# Designing a minibinder against a Pantoea SDR family oxidoreductase

The target is an SDR family oxidoreductase from Pantoea.

Target sequence: MTKRGISVSAQTLKGKVALITGGGTGLSLAGAKHLAEEGAFVYIAGRRQNVLDEAIKQTGPNAHTIVADVSHKKEMVMVASVIQQEKGNLDIIFPHAGQDQR

Starting binder sequence: MTVRERVERLRALGFNNADYMIYVVRFNGRDTIVLYPKSEAGARKPIPVILDGRVLYFAADGTIYDENDEEVDPESTEVVQ

Predicted structure:
């Protein structure tokens, strides 16, 4: 069943894995919502758990969070490892410098 | 669905040229779509991305660097305008 009854969502990203490193606010949150609505499995990475928790409420069940400061190399490597272990690949990335995820 | 068709669907979802530069990068035989926000294009430093499970650094002009600031040459990088 499509997500919205009669709407035009084609689930064109079903089976695809996305990462948003913008912490789930502003433009990054809007992007995460759109990707999830089209069927992508979405990781939202950010420094603050409470911001990520709010983002996942707005993004829905296809979104998952990773607490990480992606400006730190080791934490970004941890993010890559989580995605590799859980999904095996990453198809789409919405990158961010990791400077302001408050 | 081809990578090109996926990009067209992303544009329909609102990932447009006003706010994003869209790159299709083929690295180690795997395609990754990089939705580079134009707000990051003014940054002087490449920003972290993940290509084929590897953390690399993507500059606004499409150049990719490793953790040692050495240029990495993917099989292709295509800017979809």
């Amino acid at each position: 069943m499509t997500k919205r009854g009669i709407s035009v969502s084609a689930q064109t990203l079903k089976g695809k894995v996305a990462l948003i490193t913008g912490g789930g606010t502003g433009l990054s949150l809007a992007g995460a919502k759109h990707l999830a609505e089209e069927g992508a499995f979405v990781y939202i990475a950010g420094r603050r758990q409470n911001v990520l928790d709010e983002a996942i409420k707005q993004t829905g069940p296809n979104a998952h969070t990773i607490v990480a400061d992606v400006s730190h190399k080791k934490e970004m490597v941890m993010v890559a490892s989580v995605i590799q272990q859980e999904k095996g690949n990453l198809d789409i990335i919405f990158p961010h410098a990791g400077q302001d995820q408050r | 669905m081809t990578v090109r068709e996926r990009v067209e669907r992303l544009r329909a979802l609102g990932f447009n040229n006003a706010d994003y530069m869209i790159y299709v990068v083929r690295f180690n035989g795997r395609d990754t779509i990089v939705l580079y926000p134009k707000s990051e294009a003014g940054a002087r430093k490449p920003i972290p991305v993940i290509l084929d499970g590897r953390v690399l650094y993507f500059a606004a002009d499409g150049t990719i660097y490793d953790e040692n600031d050495e240029e990495v040459d993917p099989e292709s990088t295509e800017v979809v305008q």

Every structure here is a model, and every gain, loss or tie is a computed estimate rather than a measurement.

## The binder's second strand and its neighbours

What happens when the binder has methionine in place of Arg30, arginine in place of Val34 and tyrosine in place of Glu40?

Prediction: The variant ranks far worse than the starting design, with no reliable placement on the target. Originally Arg30 touches the target's Asn89, Val34 rests against Ile93 and Pro95, and Glu40 hydrogen-bonds to His96. A long, charged arginine may suit Val34's nonpolar setting poorly, though no edit is tested alone. The start remains the best design so far, and each variant builds on it until one outranks it.

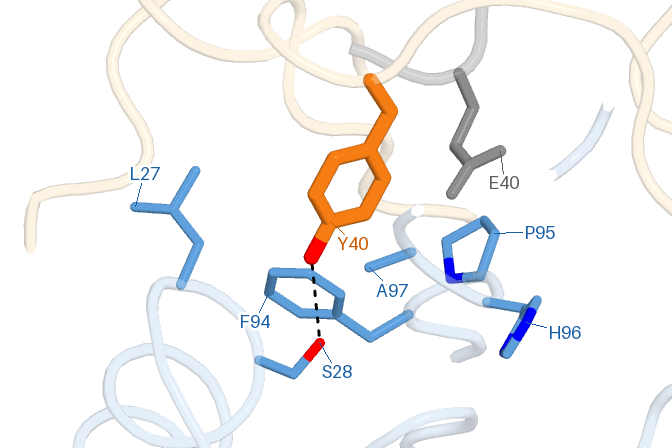
Tyrosine in place of Glu40 near the target's Phe94, Pro95 and His96, with the old side chain gray, the new one orange and target residues blue. Here and below, any dashes link polar atoms that lie close in one sampled model; the description keeps to bonds found in a majority of the models.

How does the binder fare with phenylalanine in place of Tyr23, isoleucine in place of Thr32 and leucine in place of Tyr36?

Prediction: Computed binding goes down. Position 23 stays off the target, while position 32 only grazes the stretch around the target's Asp91, and position 36 its Pro95. The binder's Val49 loses its hold on Ile93 and Pro95, so the cost may be indirect.

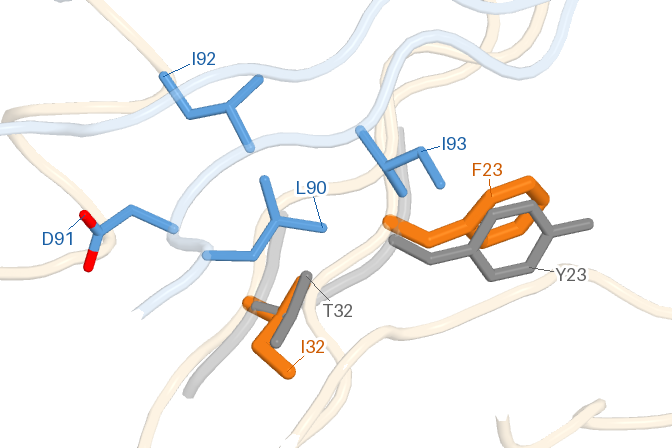
Isoleucine in place of Thr32 and phenylalanine in place of Tyr23, with the target's Leu90 to Ile93.

What about valine in place of Thr32 and phenylalanine in place of Pro37, both in the second strand?

Prediction: This variant scores below the best design so far. Val32 settles against the target's Ile93, and Phe37 keeps Phe94 while exchanging Pro95 for Leu27 and His96. But the binder moves, parting its Tyr20 from Leu27 and its Val34 from Ile93. The new ring may displace existing packing.

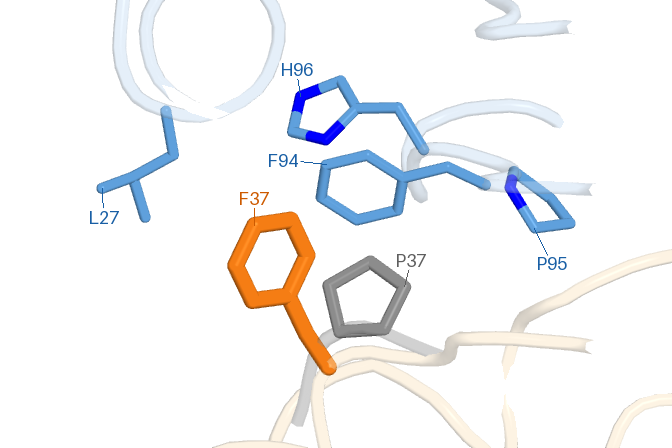
Phenylalanine in place of Pro37, with the target's Leu27, Phe94, Pro95 and His96.

## The binder's loops and first helix

What follows from methionine in place of Phe15 and tryptophan in place of Glu40, both in loops?

Prediction: The ranking is about the same. Met15 covers the target's Gly31, Leu35 and Phe94 as phenylalanine does, suggesting that a flexible nonpolar chain can serve here. Trp40 gives up the hydrogen bond to His96 but lies along His96, Ala97 and Gly98, perhaps an even trade. Neither edit is kept.

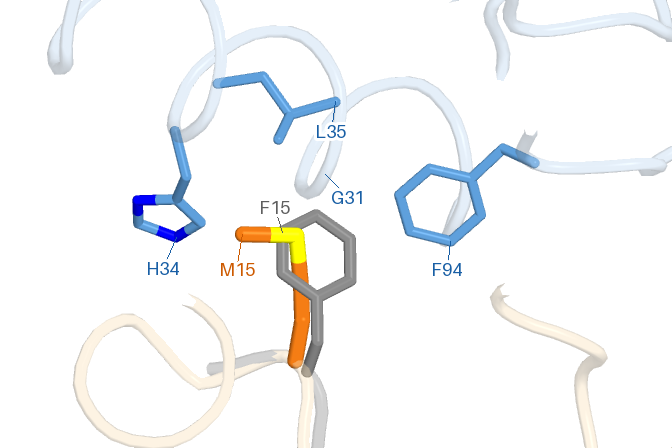
Methionine in place of Phe15, with the target's Gly31, His34, Leu35 and Phe94.

Does anything change with lysine in place of Arg9 and arginine in place of Glu67?

Prediction: Computed binding holds roughly level, and the edits are set aside. Lys9 retains the helix's positive charge and its contact with the target's Thr12. Arg67 stops packing against the target's Lys73 but preserves the hydrogen bond to it. That bond uses the binder's backbone, which may explain why reversing the charge is tolerated.

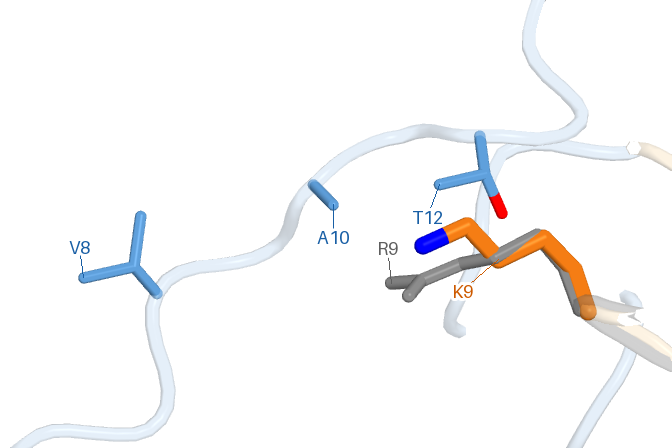
Lysine in place of Arg9, with the target's Val8, Ala10 and Thr12.

## The binder's third and fourth strands

Where does the binder rank with tyrosine in place of Ile47 and leucine in place of Val55?

Prediction: It ranks far worse. Tyr47 keeps the target's Pro95, His96 and Ala97 and adds hydrogen bonds to the backbone of Ala97 and Gly98. Leu55 keeps Met76 but swaps Val77 for Lys73. Meanwhile the binder's Glu40 loses its bond to His96, and Val49 leaves Pro95. The larger side chains may crowd their neighbours at a cost the new bonds cannot repay.

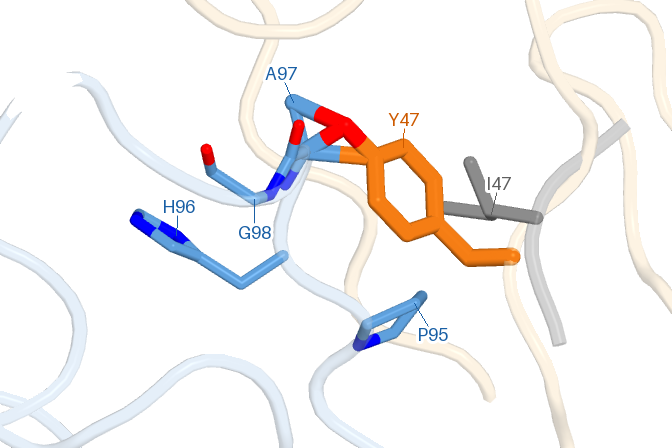
Tyrosine in place of Ile47, with the target's Pro95 to Gly98.

What comes of tyrosine in place of Ile50 together with methionine in place of Val55?

Prediction: Predicted affinity is much lower. Ile50 nestles among the target's Met76, Val79, Ala80 and Leu90, a nonpolar patch where a helix meets a loop. Tyr50 retains only Ala80, suggesting that its broad ring fits poorly. Met55, like leucine, trades Val77 for Lys73 and may share the blame.

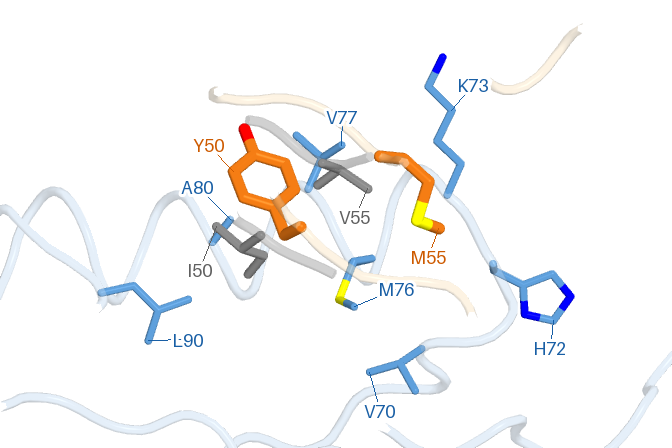
Tyrosine in place of Ile50 and methionine in place of Val55, with the target's Lys73, Met76, Val77, Ala80 and Leu90.

How about glutamine in place of Glu40, methionine in place of Ile50 and isoleucine in place of Val55?

Prediction: The variant scores below the best design so far. Gln40 hydrogen-bonds to the backbone of the target's Ala97 instead of to His96, and Ile55 adds Ala80 to valine's contacts. Met50 holds Ala80 and Leu90 and reaches Ile83, but lets go of Met76 and Val79. Being nonpolar may not be enough at position 50.

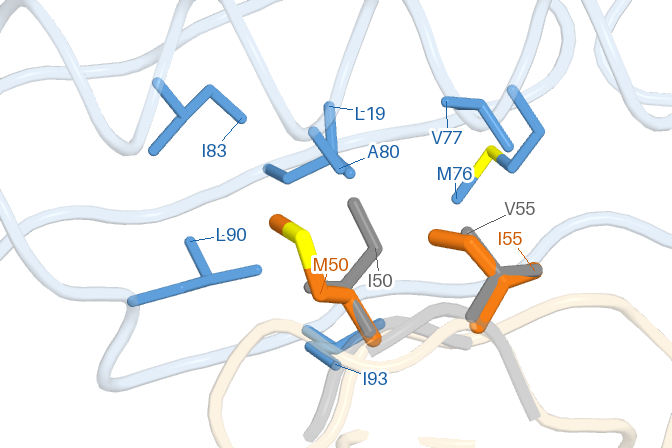
Methionine in place of Ile50 and isoleucine in place of Val55, with the target's Met76, Val77, Ala80, Ile83 and Leu90.

What is the effect of isoleucine in place of Arg6, lysine in place of Ile50 and alanine in place of Val55?

Prediction: Computed binding goes down. Ile6 removes a positive charge beside the target's Lys16 and reaches Ile92. However, Lys50 finds no lasting partner, Ala55 keeps Val77 without Met76, and the binder sits differently. A charge at the nonpolar patch is a plausible cause, and could mask a benefit from another edit.

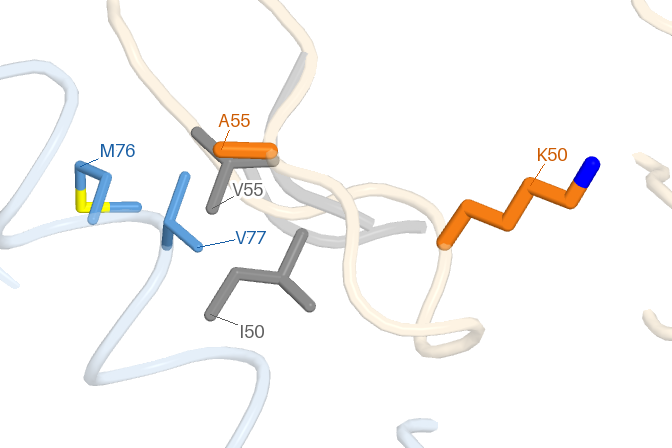
Lysine in place of Ile50 and alanine in place of Val55, with the target's Met76 and Val77 and the old binder overlaid on the new pose.

What results from phenylalanine in place of Tyr20, aspartate in place of Val49 and valine in place of Ile50?

Prediction: The variant ranks far worse, and its position on the target is too uncertain to read contacts from. In the best design so far, Tyr20 meets the target's Leu27 and Phe94, and Val49 lies against Ile93 and Pro95. Burying aspartate there would probably be costly, and the shorter Val50 might underfill its own patch.

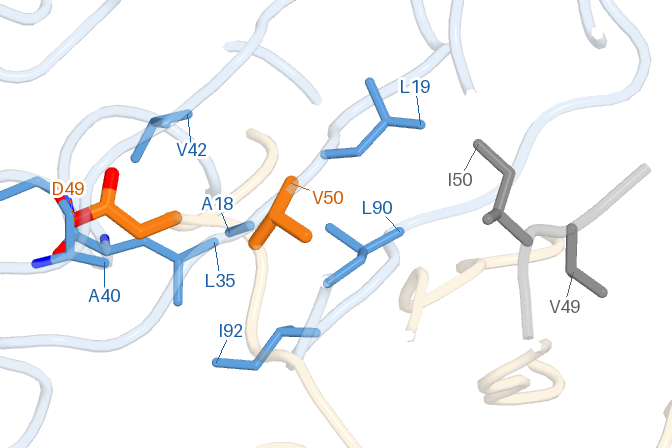
Valine in place of Ile50 and aspartate in place of Val49, overlaid on the earlier design's pose, with target residues including Leu19, Leu90 and Ile92.

And with lysine in place of Leu10, in the first helix, and leucine in place of Ile50?

Prediction: Predicted affinity is lower. Leu10 brushes the target's Leu13 and Leu35, whereas Lys10 makes no lasting contact. Leu50 keeps Ala80 and Leu90 but leaves Met76 and Val79 for the polar Gln84 and Asn89. The binder shifts, gaining a salt bridge from its Asp69 to Lys73 and losing Glu40's bond to His96. Even where isoleucine's side chain branches may matter.

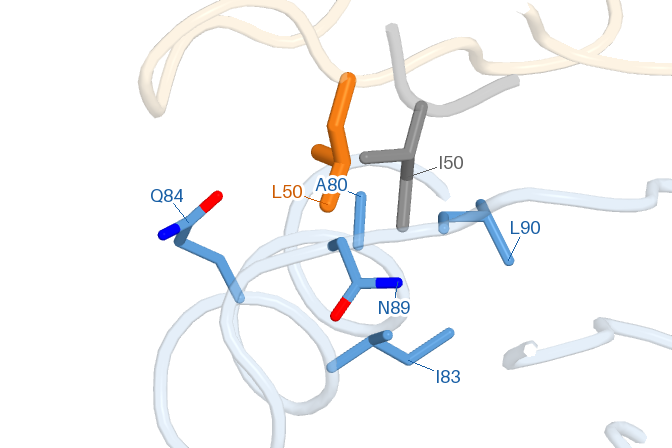
Leucine in place of Ile50, with the target's Ala80, Gln84, Asn89 and Leu90 and the old binder overlaid on the new pose.

## The binder's first helix and adjoining sheet

How does the design respond to tyrosine in place of Leu10, tyrosine in place of Ile33 and lysine in place of Pro48?

Prediction: It scores far below the best design so far, and no dependable complex emerges. Before the edits, Pro48 touches the target's Met76, and Ile33 pairs backbone to backbone with Asp91 and Ile93. Tyrosine can make the same backbone bonds, so bulk or the loss of proline's rigidity may be responsible.

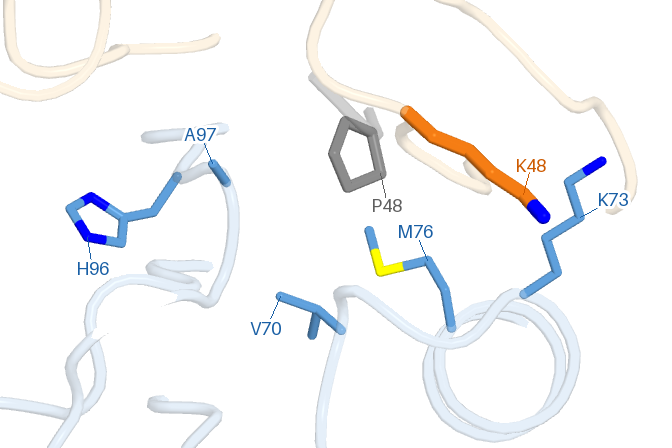
Lysine in place of Pro48, overlaid on the earlier design's pose, with the target's Val70, Lys73 and Met76.

What do phenylalanine in place of Leu10 and histidine in place of Tyr20 bring?

Prediction: Computed binding drops steeply. Phe10 now presses against the target's Leu13 and Ile92, and His20 keeps tyrosine's partners, Leu27 and Phe94. A few contacts disappear elsewhere, including the binder's Val49 with Pro95, but they hardly explain so large a fall. Histidine may be too polar for its surroundings, or phenylalanine too bulky.

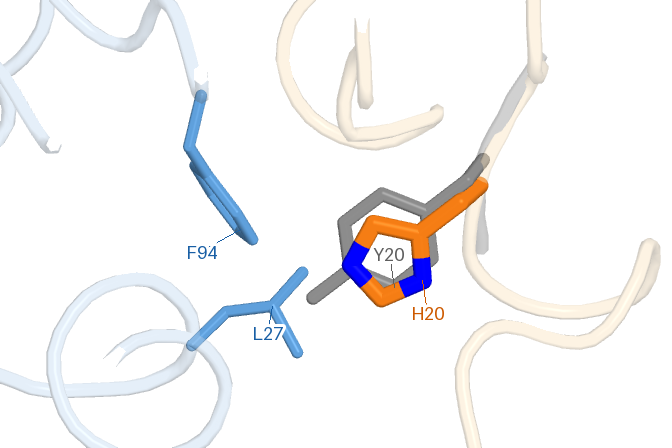
Histidine in place of Tyr20, with the target's Leu27 and Phe94.

What happens with tyrosine in place of Phe15, glutamate in place of Arg30 and serine in place of the binder's Leu35?

Prediction: The variant ranks far worse and cannot be placed with any certainty. The original Phe15 and Leu35 both cover the target's Phe94, and that leucine also touches Ile92 and pairs with the backbone of Ile93. Hydroxyl groups probably suit this oily region poorly, though the charge reversal near the target's Asn89 may contribute.

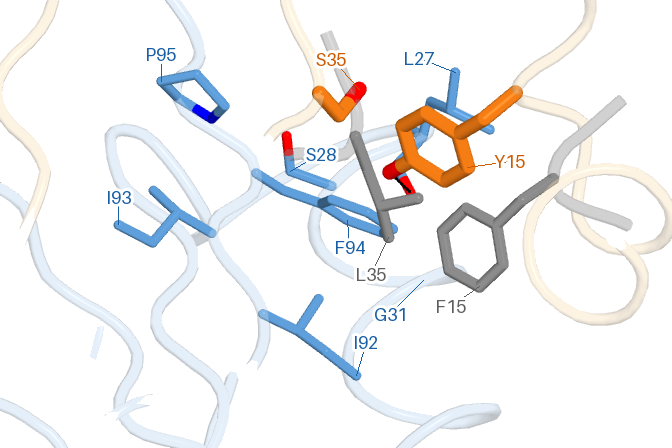
Tyrosine in place of Phe15 and serine in place of the binder's Leu35, with the target's Gly31, Ile92, Ile93 and Phe94.

What about aspartate in place of Met21, leucine in place of Ile47 and alanine in place of Val55, all in strands?

Prediction: This variant ranks better and becomes the best design so far, with all three edits carried forward. Leu47 retains the target's Pro95, His96 and Ala97, Ala55 retains Met76 and Val77, and position 21 stays off the target. The binder's Arg30 leaves Asn89. These contacts do not explain the gain. Since Ala55 also appears in a lower-ranking variant, its value may depend on its neighbours.

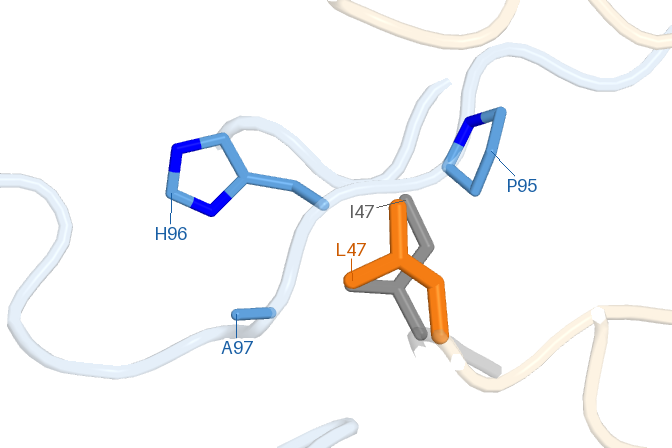
Leucine in place of Ile47, with the target's Pro95, His96 and Ala97.

On this background, what follows from leucine in place of Arg6 and arginine in place of Glu71?

Prediction: Predicted affinity is higher, and both edits join the best design so far. Arg6 touches the target's Leu13 and Lys16, bringing like charges together. Leu6 stays against Lys16 without that repulsion and meets Ile92, which the binder's Leu35 releases. Ile6 has the same partners in the lower-ranking variant containing Lys50. Charge relief is a reasonable inference, although Arg71, which has no lasting target contact, cannot be ruled out.

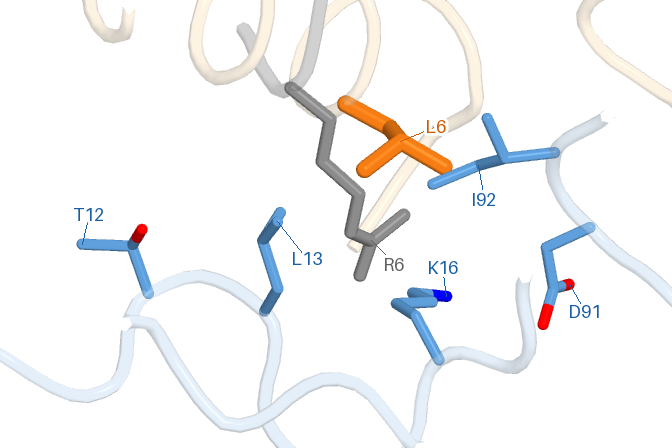
Leucine in place of Arg6, with the target's Leu13, Lys16 and Ile92.

How does the binder fare with glycine in place of Asn28, in a loop, and valine in place of Glu78, in the sixth strand?

Prediction: The ranking is essentially unchanged, so neither edit is kept. Neither position engages the target before or after, which fits the tie.

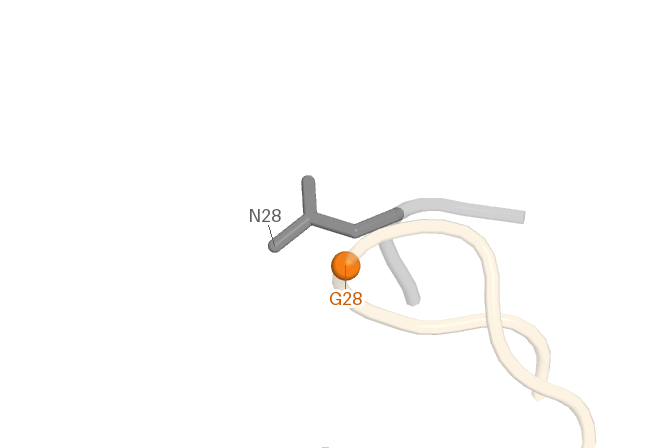
Glycine in place of Asn28, with no target residue near enough to be drawn.

## The interface as a whole

The best design overall differs from the start by Leu6, Asp21, Leu47, Ala55 and Arg71. It ranks better than the start, and its interface is predicted with confidence.

Final binder sequence: MTVRELVERLRALGFNNADYDIYVVRFNGRDTIVLYPKSEAGARKPLPVILDGRALYFAADGTIYDENDERVDPESTEVVQ

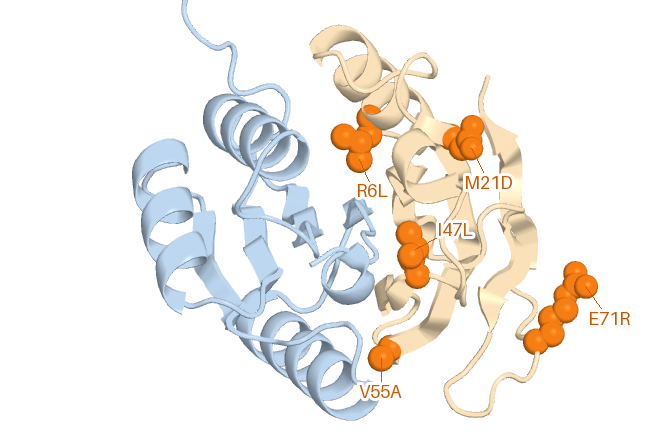
The whole final complex, with the target pale blue, the binder pale orange and side chains that differ from the start as orange spheres.

Because the edits come in groups, the preferences at individual positions are inferences. The predictions favor a binder strand whose Ile33 and Leu35 pair with the target's backbone at Asp91 and Ile93, surrounded by nonpolar side chains. The binder's Val34 and Val49 cover Ile93 and Pro95, while its Phe15, Tyr20 and Leu35 cover Phe94. Methionine appears tolerable at position 15.

Against the target's helix around Met76, the predictions favor isoleucine at binder position 50, where every replacement tried belongs to a lower-ranking variant, and a small alanine or valine at 55. Position 47 suits leucine or isoleucine beside the target's Pro95 to Ala97, with Glu40 hydrogen-bonding to His96. Near the target's Lys16, an uncharged leucine at position 6 appears preferable to arginine.

The predictions argue against charge at binder positions 34, 49 and 50, small polar residues at 35, bulky rings at 10, 33, 37, 47 and 50, and larger side chains at 55. They also discourage adding contacts at the expense of existing packing.